# A nanobody against a Bacteriovoracales sigma 54 modulation protein

The nanobody covers a surface where a β-strand runs beside a helix, near the N terminus of the sigma 54 modulation protein/S30EA ribosomal protein from Bacteriovoracales. Its CDR2 pairs with the strand and rests against the helix, while CDR3 reaches the helix's first turn. All structures and binding outcomes here are computed predictions, not laboratory measurements.

Target sequence: MNYELSFHNVDHSSAFENYVAKKLKGISNDFRNVGHIQFVADKKGPEYVFSANVNGHKHQFHKKAKGDNVYQAASDVLVAFKNWYRDQKIAS

Starting nanobody: QLQLVESGGGLVQAGGSMRLSCAASGTIADLAMGWHRQAPGKQRELVAKIVELVTTYDDSVKGRFTISRDNTKNTVYLQMNSLKVEDTAVYYCAAFRKGSDRPDYWGQGTQVTVSS

Modelled complex:
């Protein structure tokens, strides 16, 4: 399962790409098909904004946060996403 | 001395699809991998990049192109759908050392030509 990361008004950063990849590493081996997973890093004025969006048939998640830097904005969103993803039940 | 060799390019009609492959001479598991393209008279531009399972795309190809990797085969792929004449370019596979925003290794490129 791949995660799409988009940058809007924020320069691409290998450091940030690695940060997101590292934060998501613990759940990538669990192939829950929740649909397309999209993360967006943005800057609106002096603030960084990070959002996560899943628009699946039976699985929907939307969370946005702000911060003084892109890491601060992403931290809470990635935690919330991981918690949400973990709660998506796999049929046994 | 990682070597990257692209294949799969050629001539395709607009609206068609094509899949590029990039074979690496060694392990790519710990590397970020990308595809760049260079049209005649233009600078080489990043098209798609993959870091572990995190993918990024240039806006011009978003929704049409898909980057993927198979670390067991040391191979990176670019699936290109809904091709446009504007996608005509030499496509280069690239590898990034840890933390680098610029590629450290390049392939020799494969020509993709989209005709109307």
């Amino acid at each position: 399962m791949n995660y799409e990361l988009s940058f809007h008004n924020v320069d691409h950063s290998s450091a940030f790409e690695n940060y997101v990849a590292k934060k998501l590493k613990g759940i990538s081996n669990d192939f829950r098909n929740v649909g397309h997973i999209q993360f967006v890093a943005d800057k609106k004025g002096p603030e960084y904004v990070f959002s996560a969006n899943v628009n699946g048939h039976k699985h929907q998640f939307h969370k946005k946060a702000k911060g003084d830097n892109v890491y601060q904005a992403a931290s809470d969103v990635l935690v919330a996403f991981k918690n949400w993803y973990r709660d998506q039940k796999i049929a046994s | 001395q990682l070597q990257l060799v692209e294949s799969g390019g050629g001539l395709v009609q607009a609206g068609g699809s094509m899949r590029l492959s990039c074979a690496a001479s060694g392990t790519i598991a710990d590397l970020a991998m990308g595809w760049h393209r260079q049209a005649p008279g233009k600078q080489r531009e990043l098209v798609a990049k993959i870091v572990e399972l995190v993918t990024t795309y240039d806006d011009s190809v978003k929704g049409r192109f898909t980057i993927s990797r198979d670390n067991t085969k040391n191979t990176v792929y670019l699936q290109m759908n809904s091709l446009k004449v504007e996608d005509t370019a030499v496509y280069y596979c690239a590898a990034f050392r840890k933390g680098s925003d610029r590629p450290d290794y390049w392939g020799q490129g494969t020509q993709v030509t989209v005709s109307s």

Numbering is sequential along each chain and follows no antibody scheme. Residues belong to the binder unless marked as the target's. Each variant is made from the parent sequence, the best design so far, and replaces it only if predicted to bind better.

## D101Y

Once D101Y is introduced, the nanobody becomes a much weaker predicted binder. In CDR3, D101 hydrogen-bonds to both the backbone and side chain of target S14. With tyrosine, no reliable binding pose emerges, probably because a bulky ring cannot replace a compact carboxylate at the start of a helix.

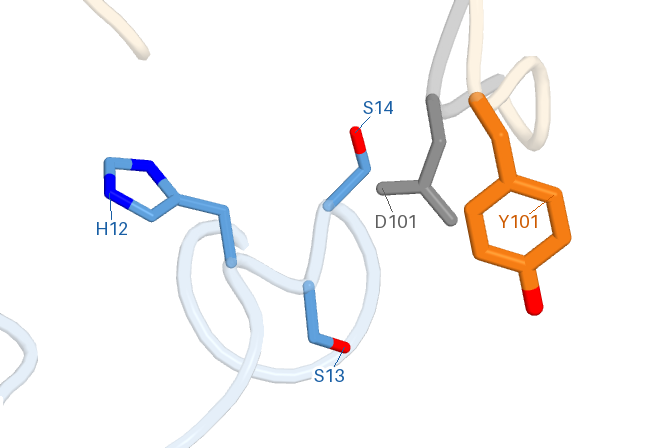
D101Y laid onto the parent's pose near target H12, S13 and S14, with the old side chain gray, the new one orange and target residues blue. Throughout, dashed lines are the polar contacts of just the one model drawn; the text counts only contacts that most of the models share.

## V54I

V54I makes predicted binding weaker. V54 of CDR2 nestles between strand and helix, against target L5, V20 and A21. Isoleucine adds only one carbon, yet the binder's placement becomes uncertain, suggesting that this hydrophobic patch has little spare room.

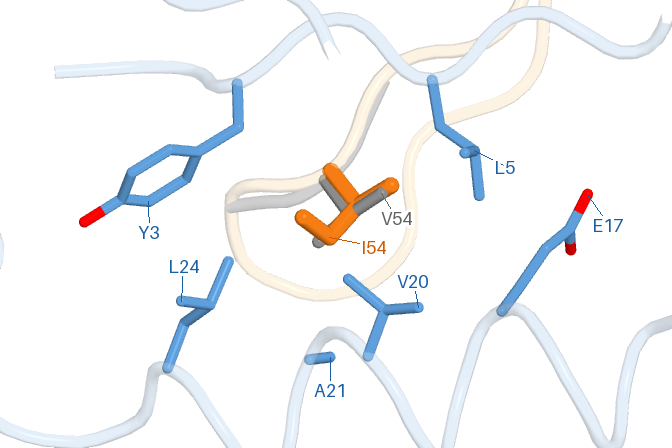
V54I among target Y3, L5, V20, A21 and L24.

## L53N/T55H

With L53N/T55H, predicted affinity falls sharply. Both positions pair with the target strand through their backbones: L53 with target Y3, and T55 with target Y3 and L5. The variant has no well-defined docking. Either side chain could be unsettling the pairing.

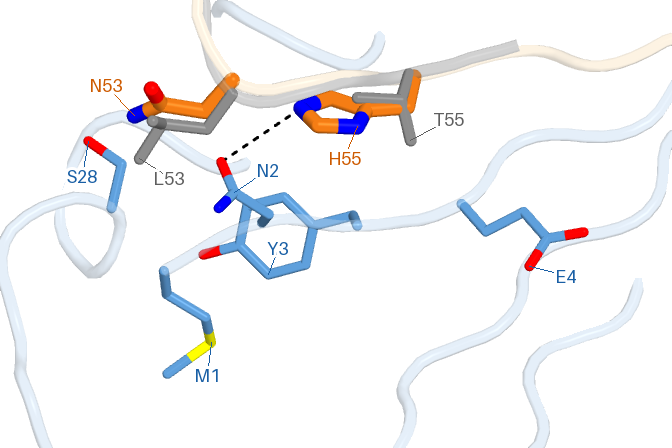
L53N/T55H beside target M1, N2, Y3 and E4.

## K49R

The modelled interaction of the K49R variant loses strength against the parent sequence. Arginine keeps this CDR2 position's salt bridge to target E17, and binder T56 gains contact with that glutamate. However, lysine's hydrogen bond to target S14 disappears, which may be why conserving the charge is not enough.

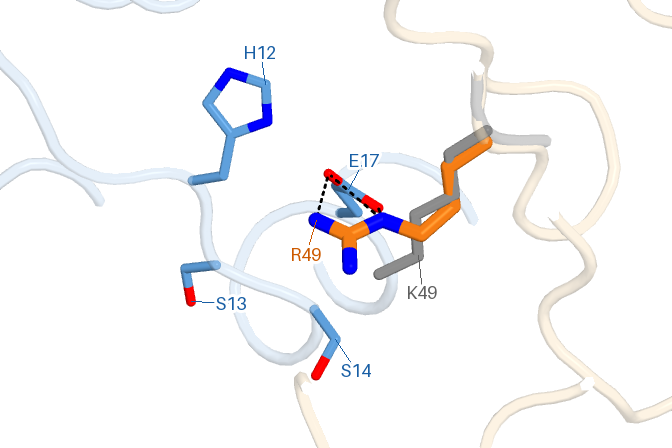
K49R near target S14 and E17.

## T55K

Once T55K is introduced, the nanobody is predicted to bind far more weakly. T55 lies against target N2 and adds a side-chain hydrogen bond to the backbone of target Y3. Lysine leaves the complex unresolved, perhaps because it lacks the β-branching that favors an extended strand.

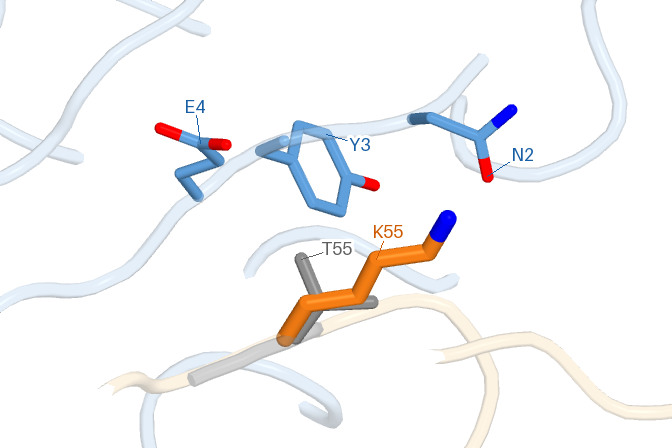
T55K beside target N2, Y3 and E4.

## Y57N/D101R

Y57N/D101R makes computed binding much weaker. The edits remove the CDR2 ring resting on target E4 and the carboxylate holding target S14, and no dependable pose remains. Arginine plausibly suits the partially positive start of a helix poorly, but its effect is not isolated.

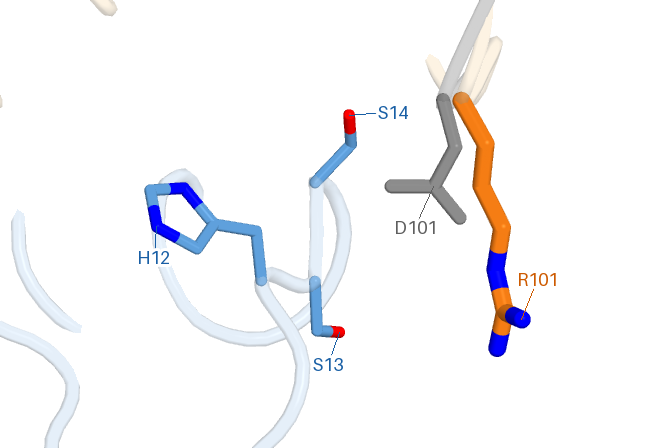
D101R overlaid on the parent's pose near target H12, S13 and S14.

## T56L/D101H

With T56L/D101H, expected affinity drops steeply. In the parent sequence, T56 of CDR2 touches target L5 and F7, while D101 anchors target S14. The variant cannot be placed reliably. Both replacements are larger, so crowding at either site is possible.

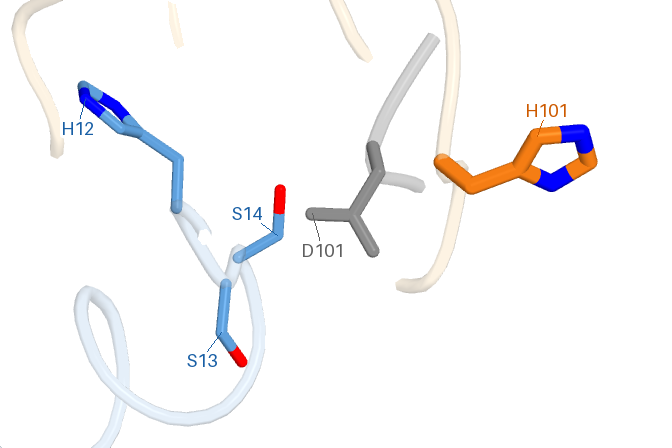
D101H overlaid on the parent's pose near target H12, S13 and S14.

## T56A

The T56A variant's predicted interaction is far weaker than that of the parent sequence. Alanine gives up the branched side chain that meets target L5 and F7, and the docking becomes uncertain. Lost packing and a lower preference for strand geometry may both contribute.

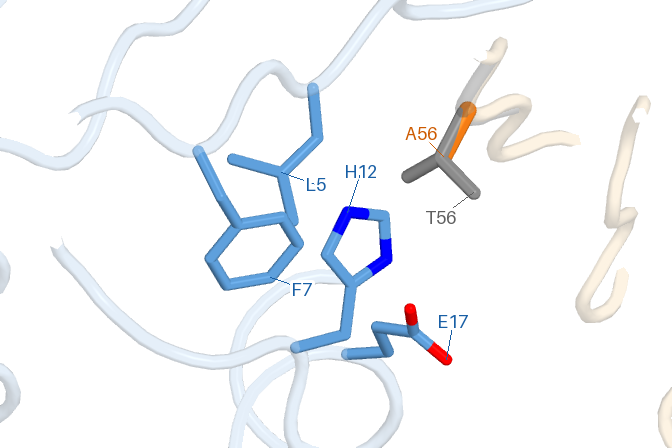
T56A laid onto the parent's pose near target L5, F7, H12 and E17.

## T55Y

Once T55Y is introduced, the nanobody becomes a much weaker binder in the prediction. Threonine's contacts along target N2, Y3 and L5 give way to no clear arrangement. Tyrosine is generally comfortable in strands, so its bulk or lack of β-branching is the likelier problem.

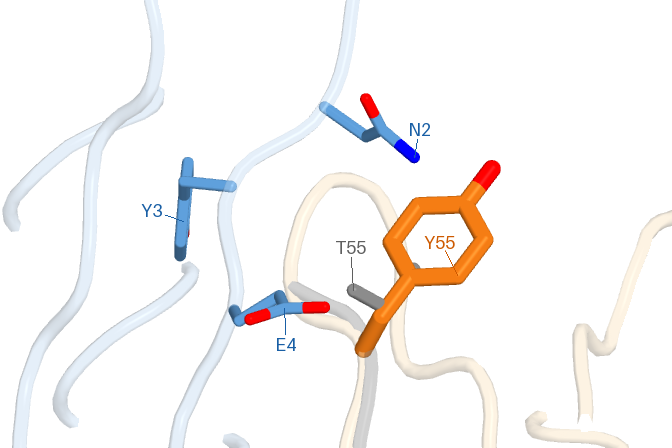
T55Y beside target N2, Y3 and E4.

## I50P

I50P makes predicted binding far weaker. I50 only grazes target N2, yet proline leaves the binder without a settled pose. The effect is probably indirect: proline restricts the backbone and lacks an amide hydrogen, which could distort CDR2.

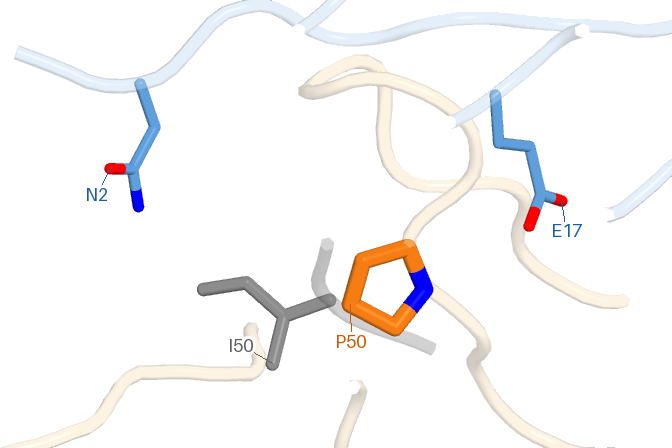
I50P overlaid on the parent's pose with target N2 and E17.

## T56N

With T56N, modelled affinity falls greatly. Asparagine is polar and similar in size to threonine, but yields no trustworthy complex. Together with T56A, this suggests that threonine's branched shape and methyl group matter beside target L5 and F7.

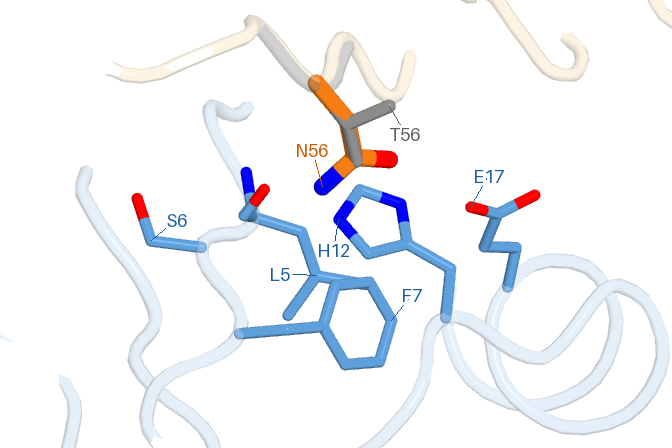
T56N laid onto the parent's pose near target L5, F7 and E17.

## S100D

The computed interaction of the S100D variant loses much of the parent sequence's strength. S100 in CDR3 bonds to target S14 through its backbone, which aspartate could also do, so the contacts do not explain why the pose becomes uncertain. A second negative charge beside D101 might disturb the loop.

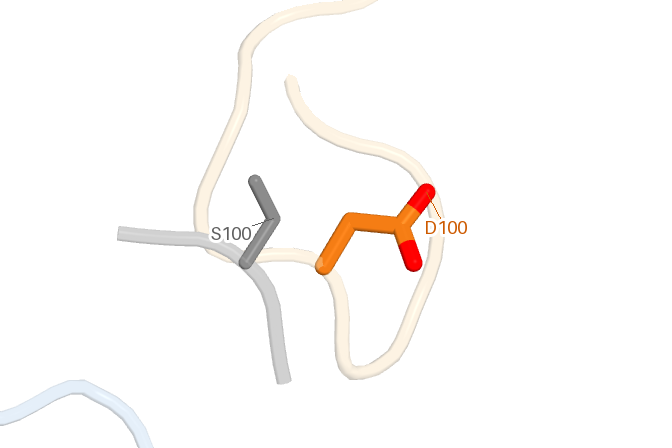
S100D, with no target residue close enough to be drawn.

## L53G

Once L53G is introduced, the nanobody is expected to bind much more weakly. Glycine removes the side chain lying on target Y3, and no convincing pose is found. Its flexibility may also loosen the backbone pairing with that residue.

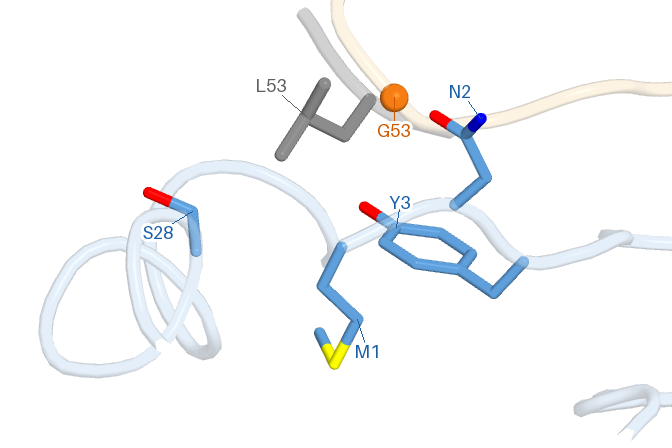
L53G near target M1, N2, Y3 and S28.

## E52R

E52R makes modelled binding much weaker. E52 of CDR2 rests on target A21, whereas the arginine variant has no reliable placement. Repulsion from nearby target K22 and K25 is a plausible cause. The starting nanobody remains the parent sequence.

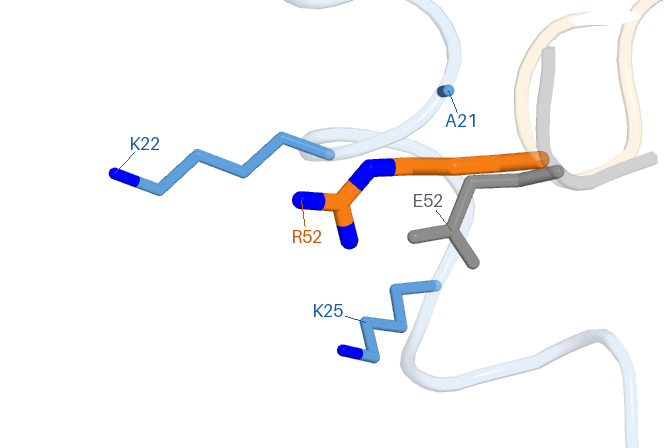
E52R overlaid on the parent's pose near target A21, K22 and K25.

## Y57R

With Y57R, predicted affinity rises. Tyrosine's packing against target E4 becomes a salt bridge, a charge match that probably helps. Binder V51 also gains contact with target A21, and V54 with target Y3, although framework K62 loses its hydrogen bond to target S6. Y57R is carried forward.

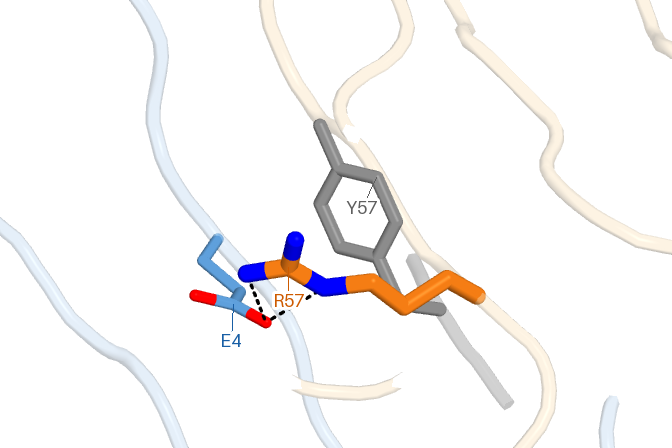
Y57R beside target E4.

## E52Y/K98L

The predicted interaction of the E52Y/K98L variant gains strength over the parent sequence. Y52 keeps contact with target A21 and extends to target K25, whose long aliphatic stem can suit an aromatic ring. In CDR3, K98 has no steady contact, and L98 only brushes target N18. Elsewhere, T56 gains a hydrogen bond to target E17, and V51 leaves target N18.

The contacts point toward Y52, but neither edit is tested alone. Both are carried forward.

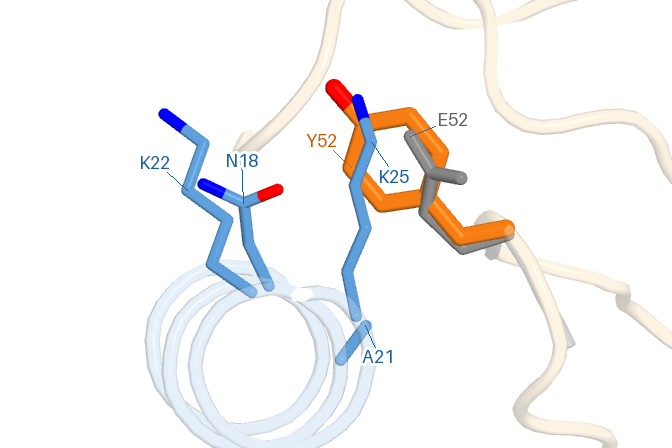
E52Y near target N18, A21, K22 and K25.

## T55V/R57Y

Once T55V/R57Y is introduced, the nanobody becomes a tighter predicted binder. V55 loses threonine's side-chain hydrogen bond but keeps the backbone pairing with target Y3 and L5, and touches target E4 as well as N2. Valine shares threonine's compact, branched shape, which may be why it is tolerated where lysine and tyrosine are not.

Restoring Y57 trades the salt bridge for packing against target E4. The bond from K62 to target S6 returns, and packing against target E17 shifts from T56 to V51. The gain cannot be assigned to either edit, and both enter the parent sequence.

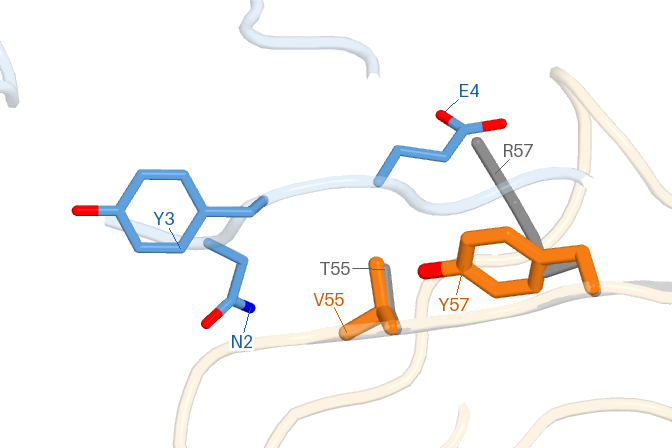
T55V/R57Y beside target N2, Y3 and E4.

## L53M/D101Y

L53M/D101Y makes predicted binding far weaker. The edits alter the side chain against target Y3 and remove the carboxylate bonded to target S14, leaving the docking undefined. D101Y is damaging alone in the starting design and may suffice here, so little can be concluded about methionine.

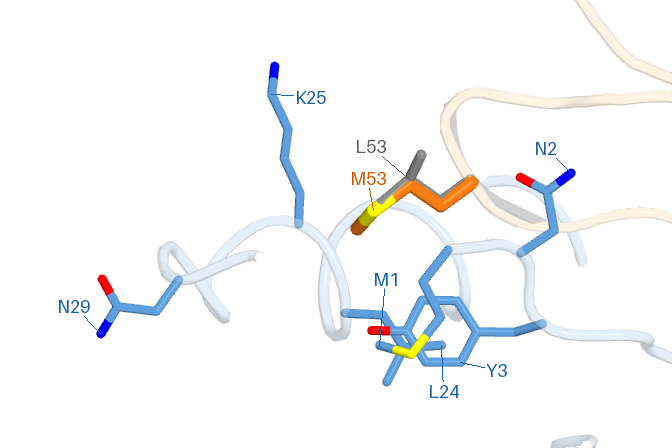
L53M near target M1, Y3, L24 and K25.

## Y57R/D101A

With Y57R/D101A, computed affinity falls. R57 regains the salt bridge to target E4, while V55 loses contact with that residue. A101 only skims target S14, without aspartate's hydrogen bonds. Their loss is a likely cost, though arginine may also be less useful alongside V55. Neither edit is kept.

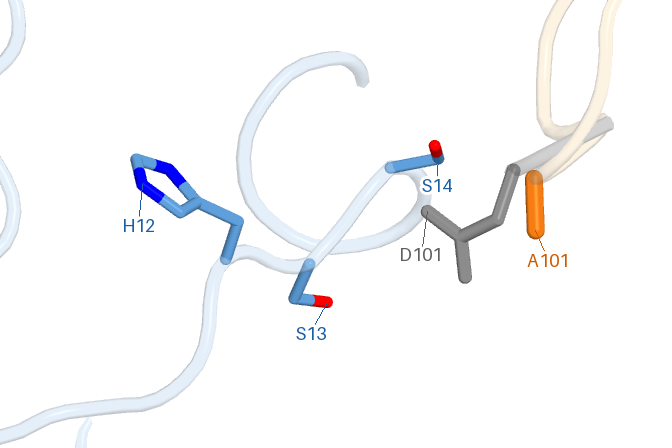
D101A near target H12, S13 and S14.

## The resulting design

The best design carries E52Y/T55V/K98L, with position 57 back at its original tyrosine. It is predicted to bind far better than the starting nanobody, through a confidently modelled interface.

Final sequence: QLQLVESGGGLVQAGGSMRLSCAASGTIADLAMGWHRQAPGKQRELVAKIVYLVVTYDDSVKGRFTISRDNTKNTVYLQMNSLKVEDTAVYYCAAFRLGSDRPDYWGQGTQVTVSS

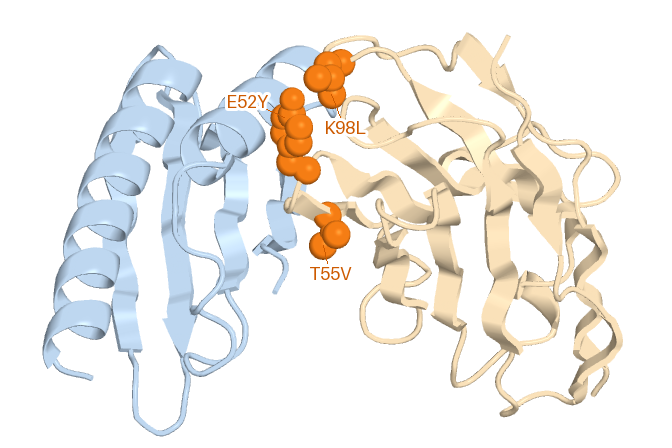
The whole final complex, with the target pale blue, the binder pale orange and the side chains of E52Y/T55V/K98L as orange spheres.

## What this target wants from a binder

Along the target strand, the predictions favor backbone pairing from binder positions 53 and 55 to target Y3 and L5. The preferred side chains are leucine at 53, valine at 54, and compact β-branched residues at 55 and 56, valine and threonine in the best design. Position 57 can meet target E4 with arginine or tyrosine: arginine is favored in the starting background, while the best design pairs tyrosine with V55 and keeps the bond from K62 to target S6.

Along the helix, they favor K49 bridging target S14 and E17, V51 against target E17 and A21, and S100 and D101 hydrogen-bonding to target S14. Tyrosine at 52, introduced together with leucine at 98, extends the interface to target K25.

The predictions argue against long or bulky side chains at 55, extra bulk at 54, arginine at 49 or 52, proline at 50, glycine at 53 and aspartate at 100. Every variant that replaces T56 or D101 is predicted to bind more weakly.